The target is a gamma-glutamylcyclotransferase family protein.

Target sequence: MTNADYLFVYGTLKRGFCNHHWLGGARYISAAKTVKDFALYTIEYPFLCHTPALYPVFGEVYQISASELARADELEQHPDDYCREVIEVLLEDGTPLMAWAYFHPRPQGRLLTEGVFTAGA

Starting binder: QTAREEELRRIKNALIRMARKAGRSMEQVLEVLEEMDVTGEEREALRRKVEEVFAKYGLPVSQ

Modelled complex:
């Protein structure tokens, strides 16, 4: 596995959301969407799931340090709760990029009809 | 036995998510715990774990 310096965030780590500060000084790169289709389930925060494969998921990409990734791992309780994998995303300009994303094997809440987690969702 | 232990681990993870990802106070998290279908011994163990997390990260006891 290549050492990915990027994290794709789709939930409460996004700009304007309650946990964004966990990213610390990580550099915002671009809005992005996943190349493959996934599912989002939500309560107050979302769960990214491999199945059912319904839609691309929209979010943001940050360039992160090893220490910033470790802090995100702590928030996500990786690997006991969320598990991260490297996935392919497309930036706003169409550039493909490999980035970490947090998945969950046992989601809760309602299944979203599109791949966008919003405030109040 | 092992299935129950996994279920309790998932409950613990959910309570911790409420605290750290959703920003709920200890009072709010413990109110949810009181409604869960767990034994008294299990509830006490989960309560102690919640308290440990709140203390470890300096999280708010009440809103």
């Amino acid at each position: 596995m290549t050492n990915a310096d990027y994290l794709f965030v789709y939930g409460t780590l996004k700009r304007g959301f309650c946990n964004h500060h966990w990213l610390g000084g990580a550099r915002y790169i671009s809005a992005a969407k996943t190349v493959k289709d996934f599912a989002l389930y939500t309560i107050e925060y979302p769960f990214l799931c491999h199945t059912p494969a319904l839609y691309p998921v929209f979010g943001e990409v940050y360039q992160i340090s090893a220490s910033e990734l470790a802090r995100a791992d702590e928030l996500e309780q990786h690997p006991d709760d969320y598990c991260r994998e490297v996935i392919e995303v497309l930036l706003e300009d169409g550039t493909p990029l490999m980035a970490w994303a947090y998945f969950h094997p046992r989601p809760q809440g309602r299944l979203l009809t599109e791949g966008v987690f919003t405030a109040g969702a | 036995q092992t299935a129950r232990e996994e279920e309790l681990r998932r409950i613990k993870n959910a309570l911790i998510r409420m605290a750290r990802k959703a920003g709920r106070s200890m009072e709010q998290v413990l109110e949810v715990l009181e409604e869960m279908d767990v034994t008294g011994e299990e509830r006490e163990a989960l309560r102690r774990k919640v308290e440990e997390v709140f203390a470890k990260y300096g999280l708010p006891v009440s809103q």

All structures and binding outcomes here are computed predictions, not measurements.

## Variant 1

How does swapping the binder's lysine 21 to valine and tyrosine 57 to serine affect affinity?

Prediction: It falls short of the starting design. Lys21 forms a salt bridge with target Glu76 and lies against the target's Tyr45, Leu75 and Tyr82, while Tyr57 hydrogen-bonds to target Glu74. Valine is uncharged and serine much shorter than tyrosine, so either swap could be responsible. The variant has no reliable modelled placement.

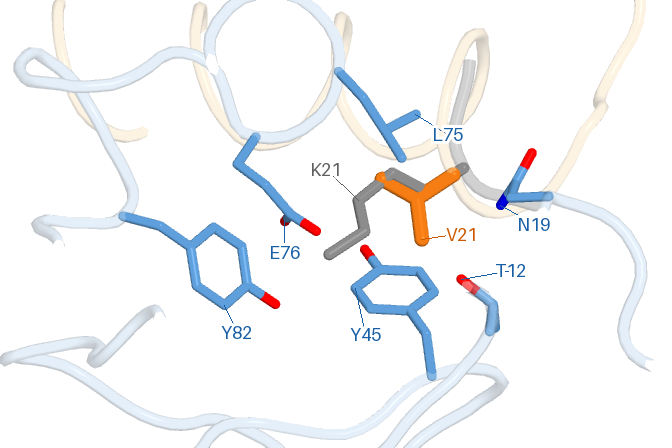
Lysine 21 (gray) to valine (orange), with target residues including Tyr45, Glu76 and Tyr82 in blue. Only one of the repeated predictions is pictured each time, with dashes for its possible hydrogen bonds; only those that persist from model to model count as bonds in the text.

## Variant 2

Arginine 20 to leucine with tyrosine 57 to phenylalanine: keep or toss?

Prediction: Keep; modelled binding improves, making this the best design so far. Leu20 retains arginine's contact with target Leu75, and its backbone hydrogen-bonds to target Asn19. Phe57 gives up the hydrogen bond to target Glu74 but still touches it and now meets target Trp22. Binder Lys12 also gains a salt bridge to target Asp80. Nonpolar side chains plausibly suit the patch around Trp22 and Leu75, though neither swap can be credited alone.

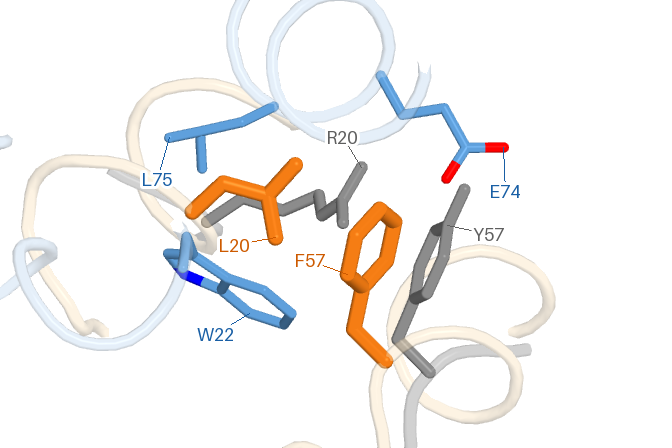
Arginine 20 to leucine and tyrosine 57 to phenylalanine, beside target Trp22, Glu74 and Leu75.

## Variant 3

What is the likely effect of asparagine 13 to aspartate with arginine 24 to lysine?

Prediction: Likely a large loss in binding, with no dependable pose. Asn13 hydrogen-bonds to the backbone of target Asp80 and touches target Asp81, so aspartate may be repelled there. Lysine keeps the charge that Arg24 pairs with target Glu44, but could share the blame.

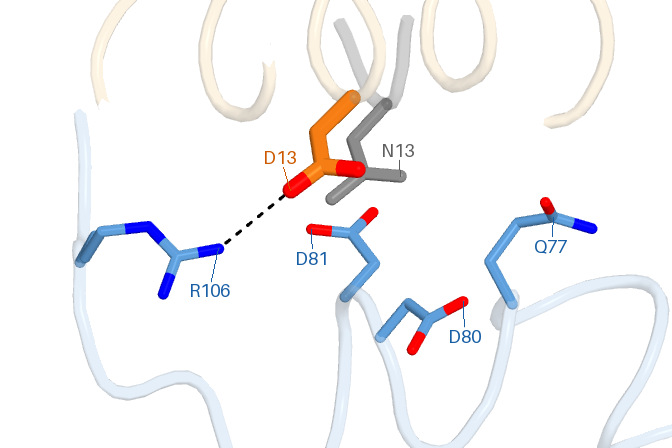
Asparagine 13 to aspartate, near target Gln77, Asp80 and Asp81.

## Variant 4

How does a variant with arginine 17 to alanine and alanine 22 to serine compare with the best design so far?

Prediction: It falls far short, and its placement is uncertain. Arg17 lies against the target's Tyr45 and Phe47 and forms a salt bridge with target Asp81, which alanine cannot do. Serine also adds polarity where Ala22 touches target Tyr45, so both swaps may contribute.

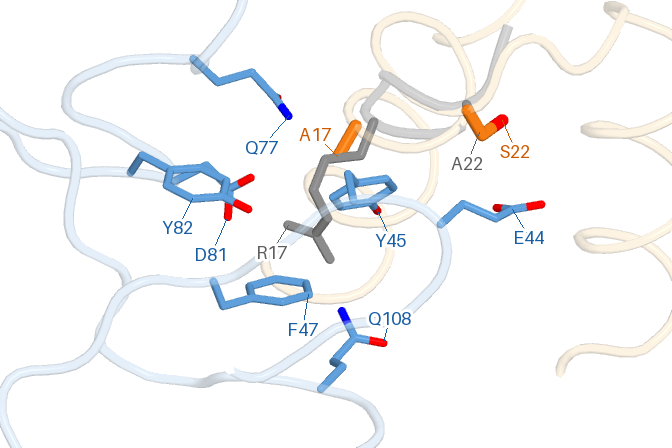
Arginine 17 to alanine and alanine 22 to serine, near target Tyr45, Phe47 and Asp81.

## Variant 5

Leucine 20 to tryptophan: keep or toss?

Prediction: Toss; computed binding worsens. Tryptophan retains leucine's contacts, reaches the target's Leu13 and Trp22, and hydrogen-bonds to target Glu76. Elsewhere, binder Arg10 stops resting against target Arg106. The contacts do not explain the loss, though accommodating the large ring may carry a cost.

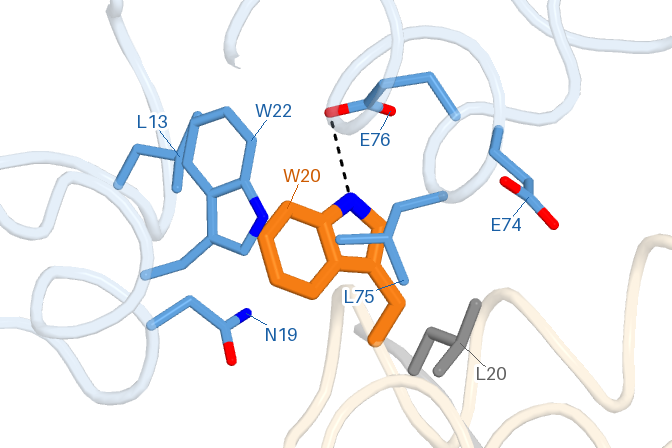
Leucine 20 to tryptophan, among target Leu13, Trp22, Leu75 and Glu76.

## Variant 6

What should we expect from leucine 20 to valine with lysine 21 to glutamine?

Prediction: Likely a loss in binding. Val20 preserves leucine's contacts. Gln21 hydrogen-bonds to the target's Thr12 and Glu76, but lacks lysine's salt bridge and its contact with target Tyr82. Neutral hydrogen bonds may be a poor substitute for the charge pair, although valine's share is unknown.

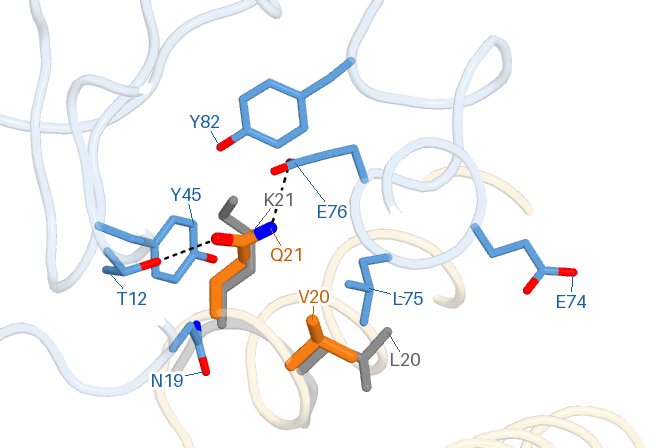
Leucine 20 to valine and lysine 21 to glutamine, near target Thr12, Leu75 and Glu76.

## Variant 7

How does phenylalanine 57 to methionine compare with the best design so far?

Prediction: It matches closely, and phenylalanine stays. Methionine touches the same target residues, Trp22 and Glu74, suggesting that a nonpolar side chain can serve here without a ring. Binder Lys56 loses its salt bridge to target Glu74 at no evident net cost.

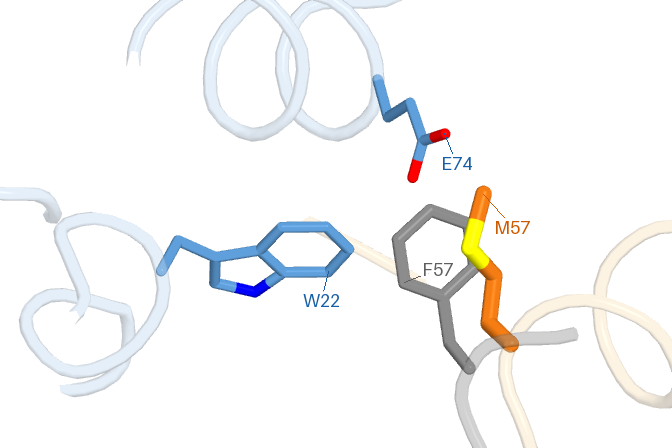
Phenylalanine 57 to methionine, beside target Trp22 and Glu74.

## Variant 8

Leucine 20 to isoleucine: keep or toss?

Prediction: Toss; expected binding drops sharply. Leu20 rests against target Leu75, whereas the variant cannot be placed reliably. Branching next to the backbone may fit this helix position poorly, but valine branches there too and its variant suffers less, so the size of the drop is unexplained.

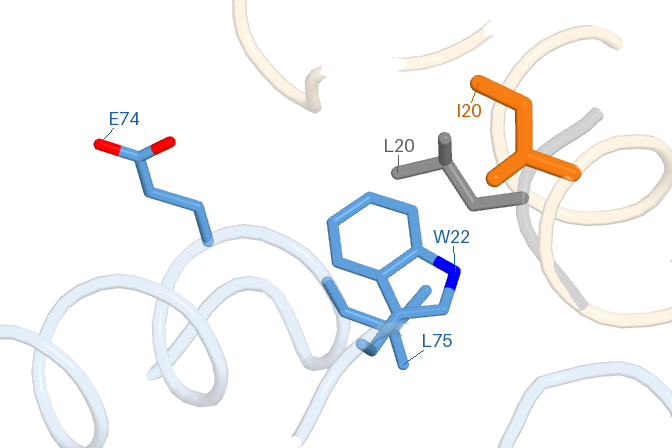
Leucine 20 to isoleucine, near target Trp22, Glu74 and Leu75.

## Variant 9

What is the likely effect of arginine 17 to tyrosine with lysine 56 to asparagine?

Prediction: Likely a large loss in binding, leaving no clear pose. Neither new residue can form the old salt bridges, from Arg17 to target Asp81 and from Lys56 to target Glu74. Variant 7 tolerates losing the latter, which makes Arg17 the stronger suspect.

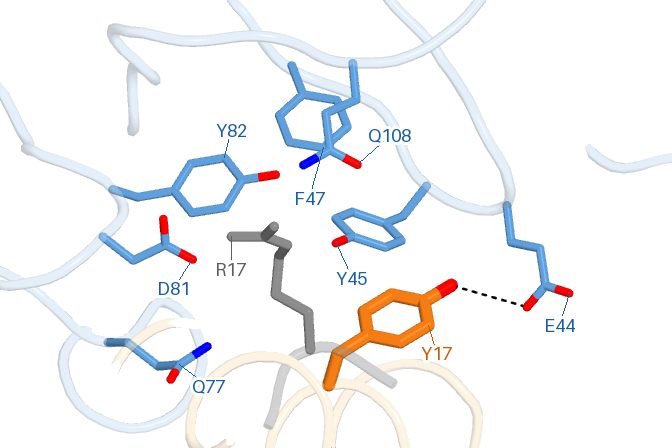
Arginine 17 to tyrosine, near target Tyr45, Phe47 and Asp81.

## Variant 10

How does lysine 21 to glycine fare against the best design so far?

Prediction: It falls far behind, with no trustworthy placement. Glycine has neither the charge that pairs with target Glu76 nor the carbon chain that lies against target Tyr45 and Tyr82, and it may loosen the helix. This lone swap isolates the importance of Lys21.

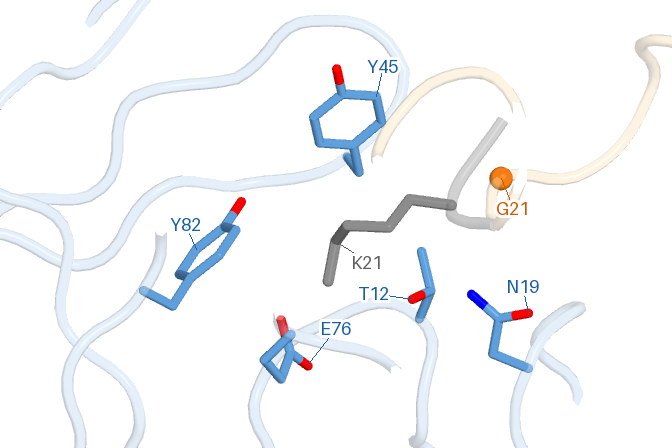
Lysine 21 to glycine, overlaid on the earlier design's pose near target Tyr45, Glu76 and Tyr82.

## Variant 11

Lysine 21 to threonine: keep or toss?

Prediction: Toss; modelled binding is much weaker and the pose unresolved. Threonine can hydrogen-bond, but it is short and neutral. Polarity alone apparently cannot replace lysine's reach and charge toward target Glu76.

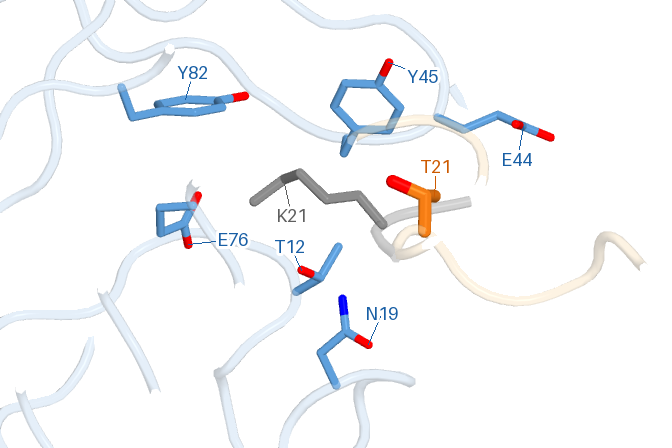
Lysine 21 to threonine, overlaid on the earlier design's pose near target Tyr45 and Glu76.

## Variant 12

What should we expect from lysine 21 to asparagine with lysine 56 to glutamate?

Prediction: Likely a large loss in binding, without a credible pose. Asparagine removes the positive charge facing target Glu76, while glutamate may turn attraction to target Glu74 into repulsion. Their effects cannot be separated.

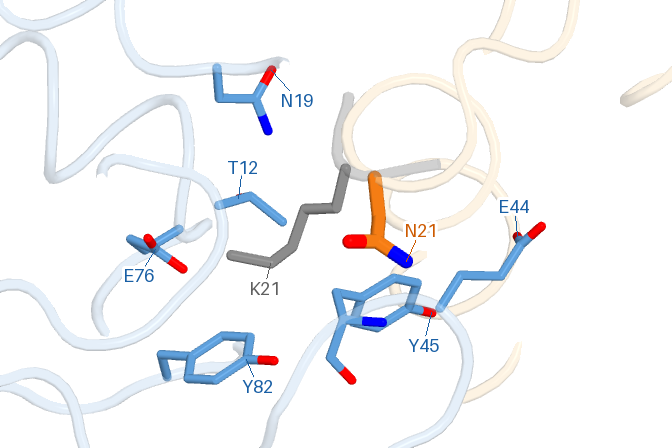
Lysine 21 to asparagine, overlaid on the earlier design's pose near target Glu76 and Tyr82.

## Variant 13

How does glutamate 35 to arginine compare with the best design so far?

Prediction: It comes out ahead and is carried forward. Position 35, on the binder's second helix, has no stable target contact before or after. Binder Lys21 gains contact with target Leu75 and a hydrogen bond to target Tyr82, while binder Lys12 loses its salt bridge. The benefit seems indirect, perhaps from a more positive binder facing an acidic site.

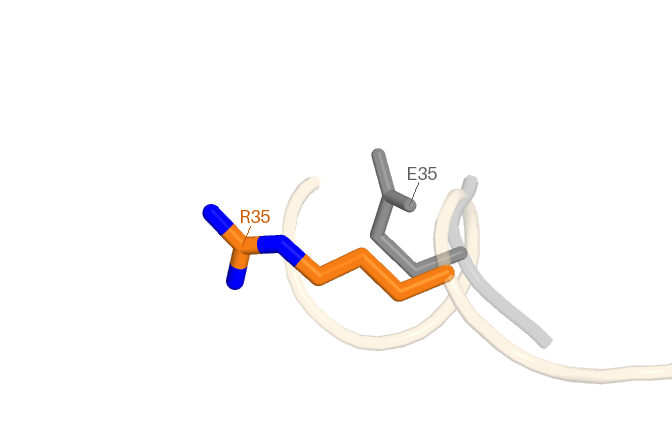
Glutamate 35 to arginine, with no target residue close enough to draw.

## Variant 14

Asparagine 13 to arginine with lysine 21 to leucine: keep or toss?

Prediction: Toss; computed binding falls steeply, and no convincing pose emerges. Leucine cannot reproduce lysine's salt bridge to target Glu76 or hydrogen bond to target Tyr82. Arginine may also crowd the spot where Asn13 meets the backbone of target Asp80.

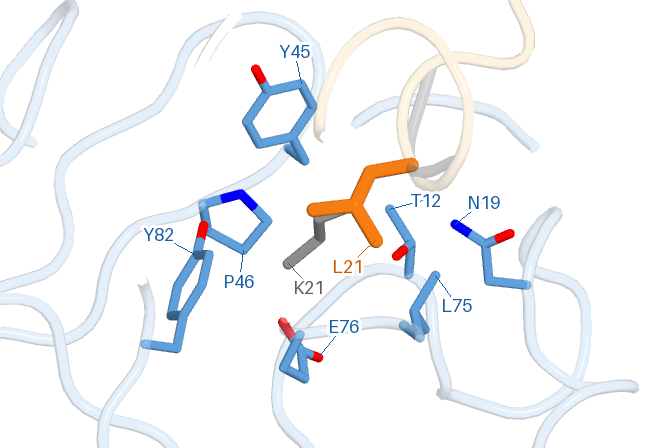
Lysine 21 to leucine, overlaid on the earlier design's pose near target Leu75, Glu76 and Tyr82.

## Variant 15

What is the likely effect of arginine 17 to methionine with lysine 21 to leucine?

Prediction: Likely a large loss in binding, with the placement in doubt. Both replacements offer nonpolar bulk, but neither has the charge that pairs Arg17 with target Asp81 and Lys21 with target Glu76. Bulk alone appears insufficient for this pair.

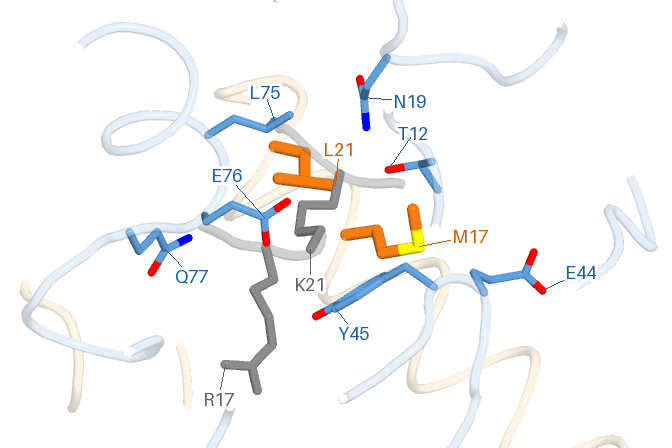
Arginine 17 to methionine and lysine 21 to leucine, near target Tyr45, Glu76 and Gln77.

## Variant 16

How does isoleucine 16 to valine with phenylalanine 57 to arginine fare against the best design so far?

Prediction: It falls short. Val16 touches target Gln77 as isoleucine does, but Arg57 loses phenylalanine's hold on target Trp22 and Glu74. Binder Arg9 also loses its hydrogen bond to the backbone of target Asp80. Lost packing at position 57 is a plausible cause, though not isolated.

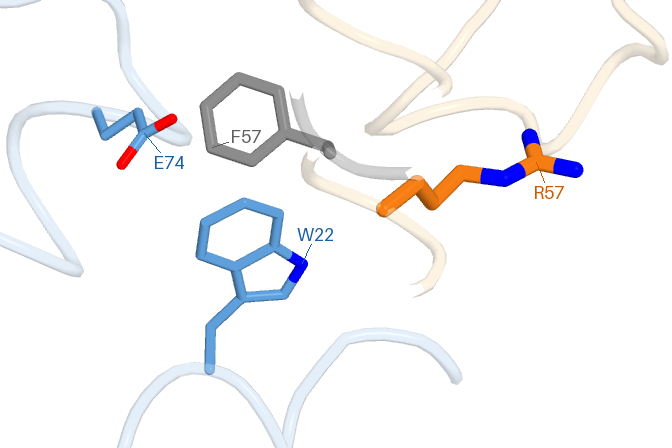
Phenylalanine 57 to arginine, near target Trp22 and Glu74.

## Variant 17

Isoleucine 16 to phenylalanine with glycine 23 to histidine: keep or toss?

Prediction: Keep; modelled binding improves. Phe16 maintains the contact with target Gln77. In the loop after the binder's first helix, where glycine has no lasting contact, His23 touches target Cys18 and hydrogen-bonds to target Asn19. Binder Leu20 shifts from target Leu75 to Gln77. A wider footprint may explain the gain, but the credit belongs to the pair.

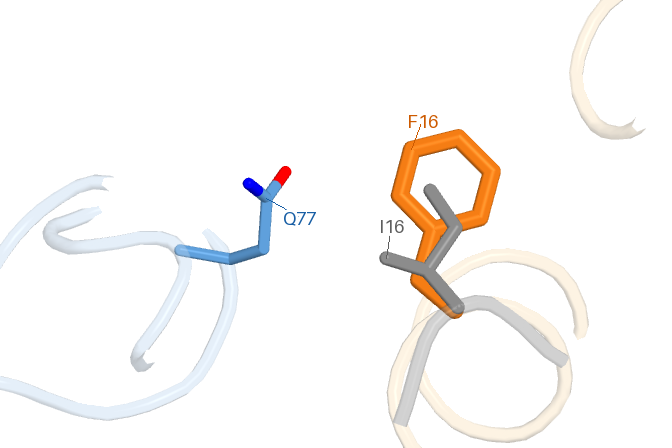
Isoleucine 16 to phenylalanine, beside target Gln77.

## The overall best design

Variant 17 is the overall best, predicted to bind far better than the start. It carries isoleucine 16 to phenylalanine, arginine 20 to leucine, glycine 23 to histidine, glutamate 35 to arginine and tyrosine 57 to phenylalanine.

Final binder: QTAREEELRRIKNALFRMALKAHRSMEQVLEVLERMDVTGEEREALRRKVEEVFAKFGLPVSQ

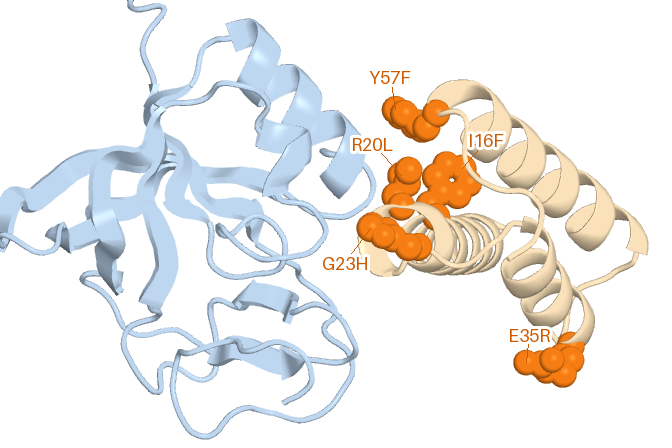
The final complex, with the target pale blue, the binder pale orange and side chains that differ from the start as orange spheres.

The predictions favor long, positive side chains at binder positions 17 and 21 on the first helix. Arg17 pairs with target Asp81 and Lys21 with target Glu76, and both lie against target Tyr45. The evidence is firmest for Lys21, since Arg17 is only changed alongside other residues.

Near target Trp22, they favor leucine at binder position 20 and a nonpolar residue, phenylalanine or methionine, at 57. They also support the binder's neutral Asn13, Phe16 together with His23, and Arg35 away from the interface.

They disfavor shortening or neutralizing binder residues 17 and 21, and placing isoleucine or tryptophan at 20. On the weaker evidence of paired swaps, they also disfavor arginine at 57 and acidic side chains at 13 or 56, which face the target's own acidic residues.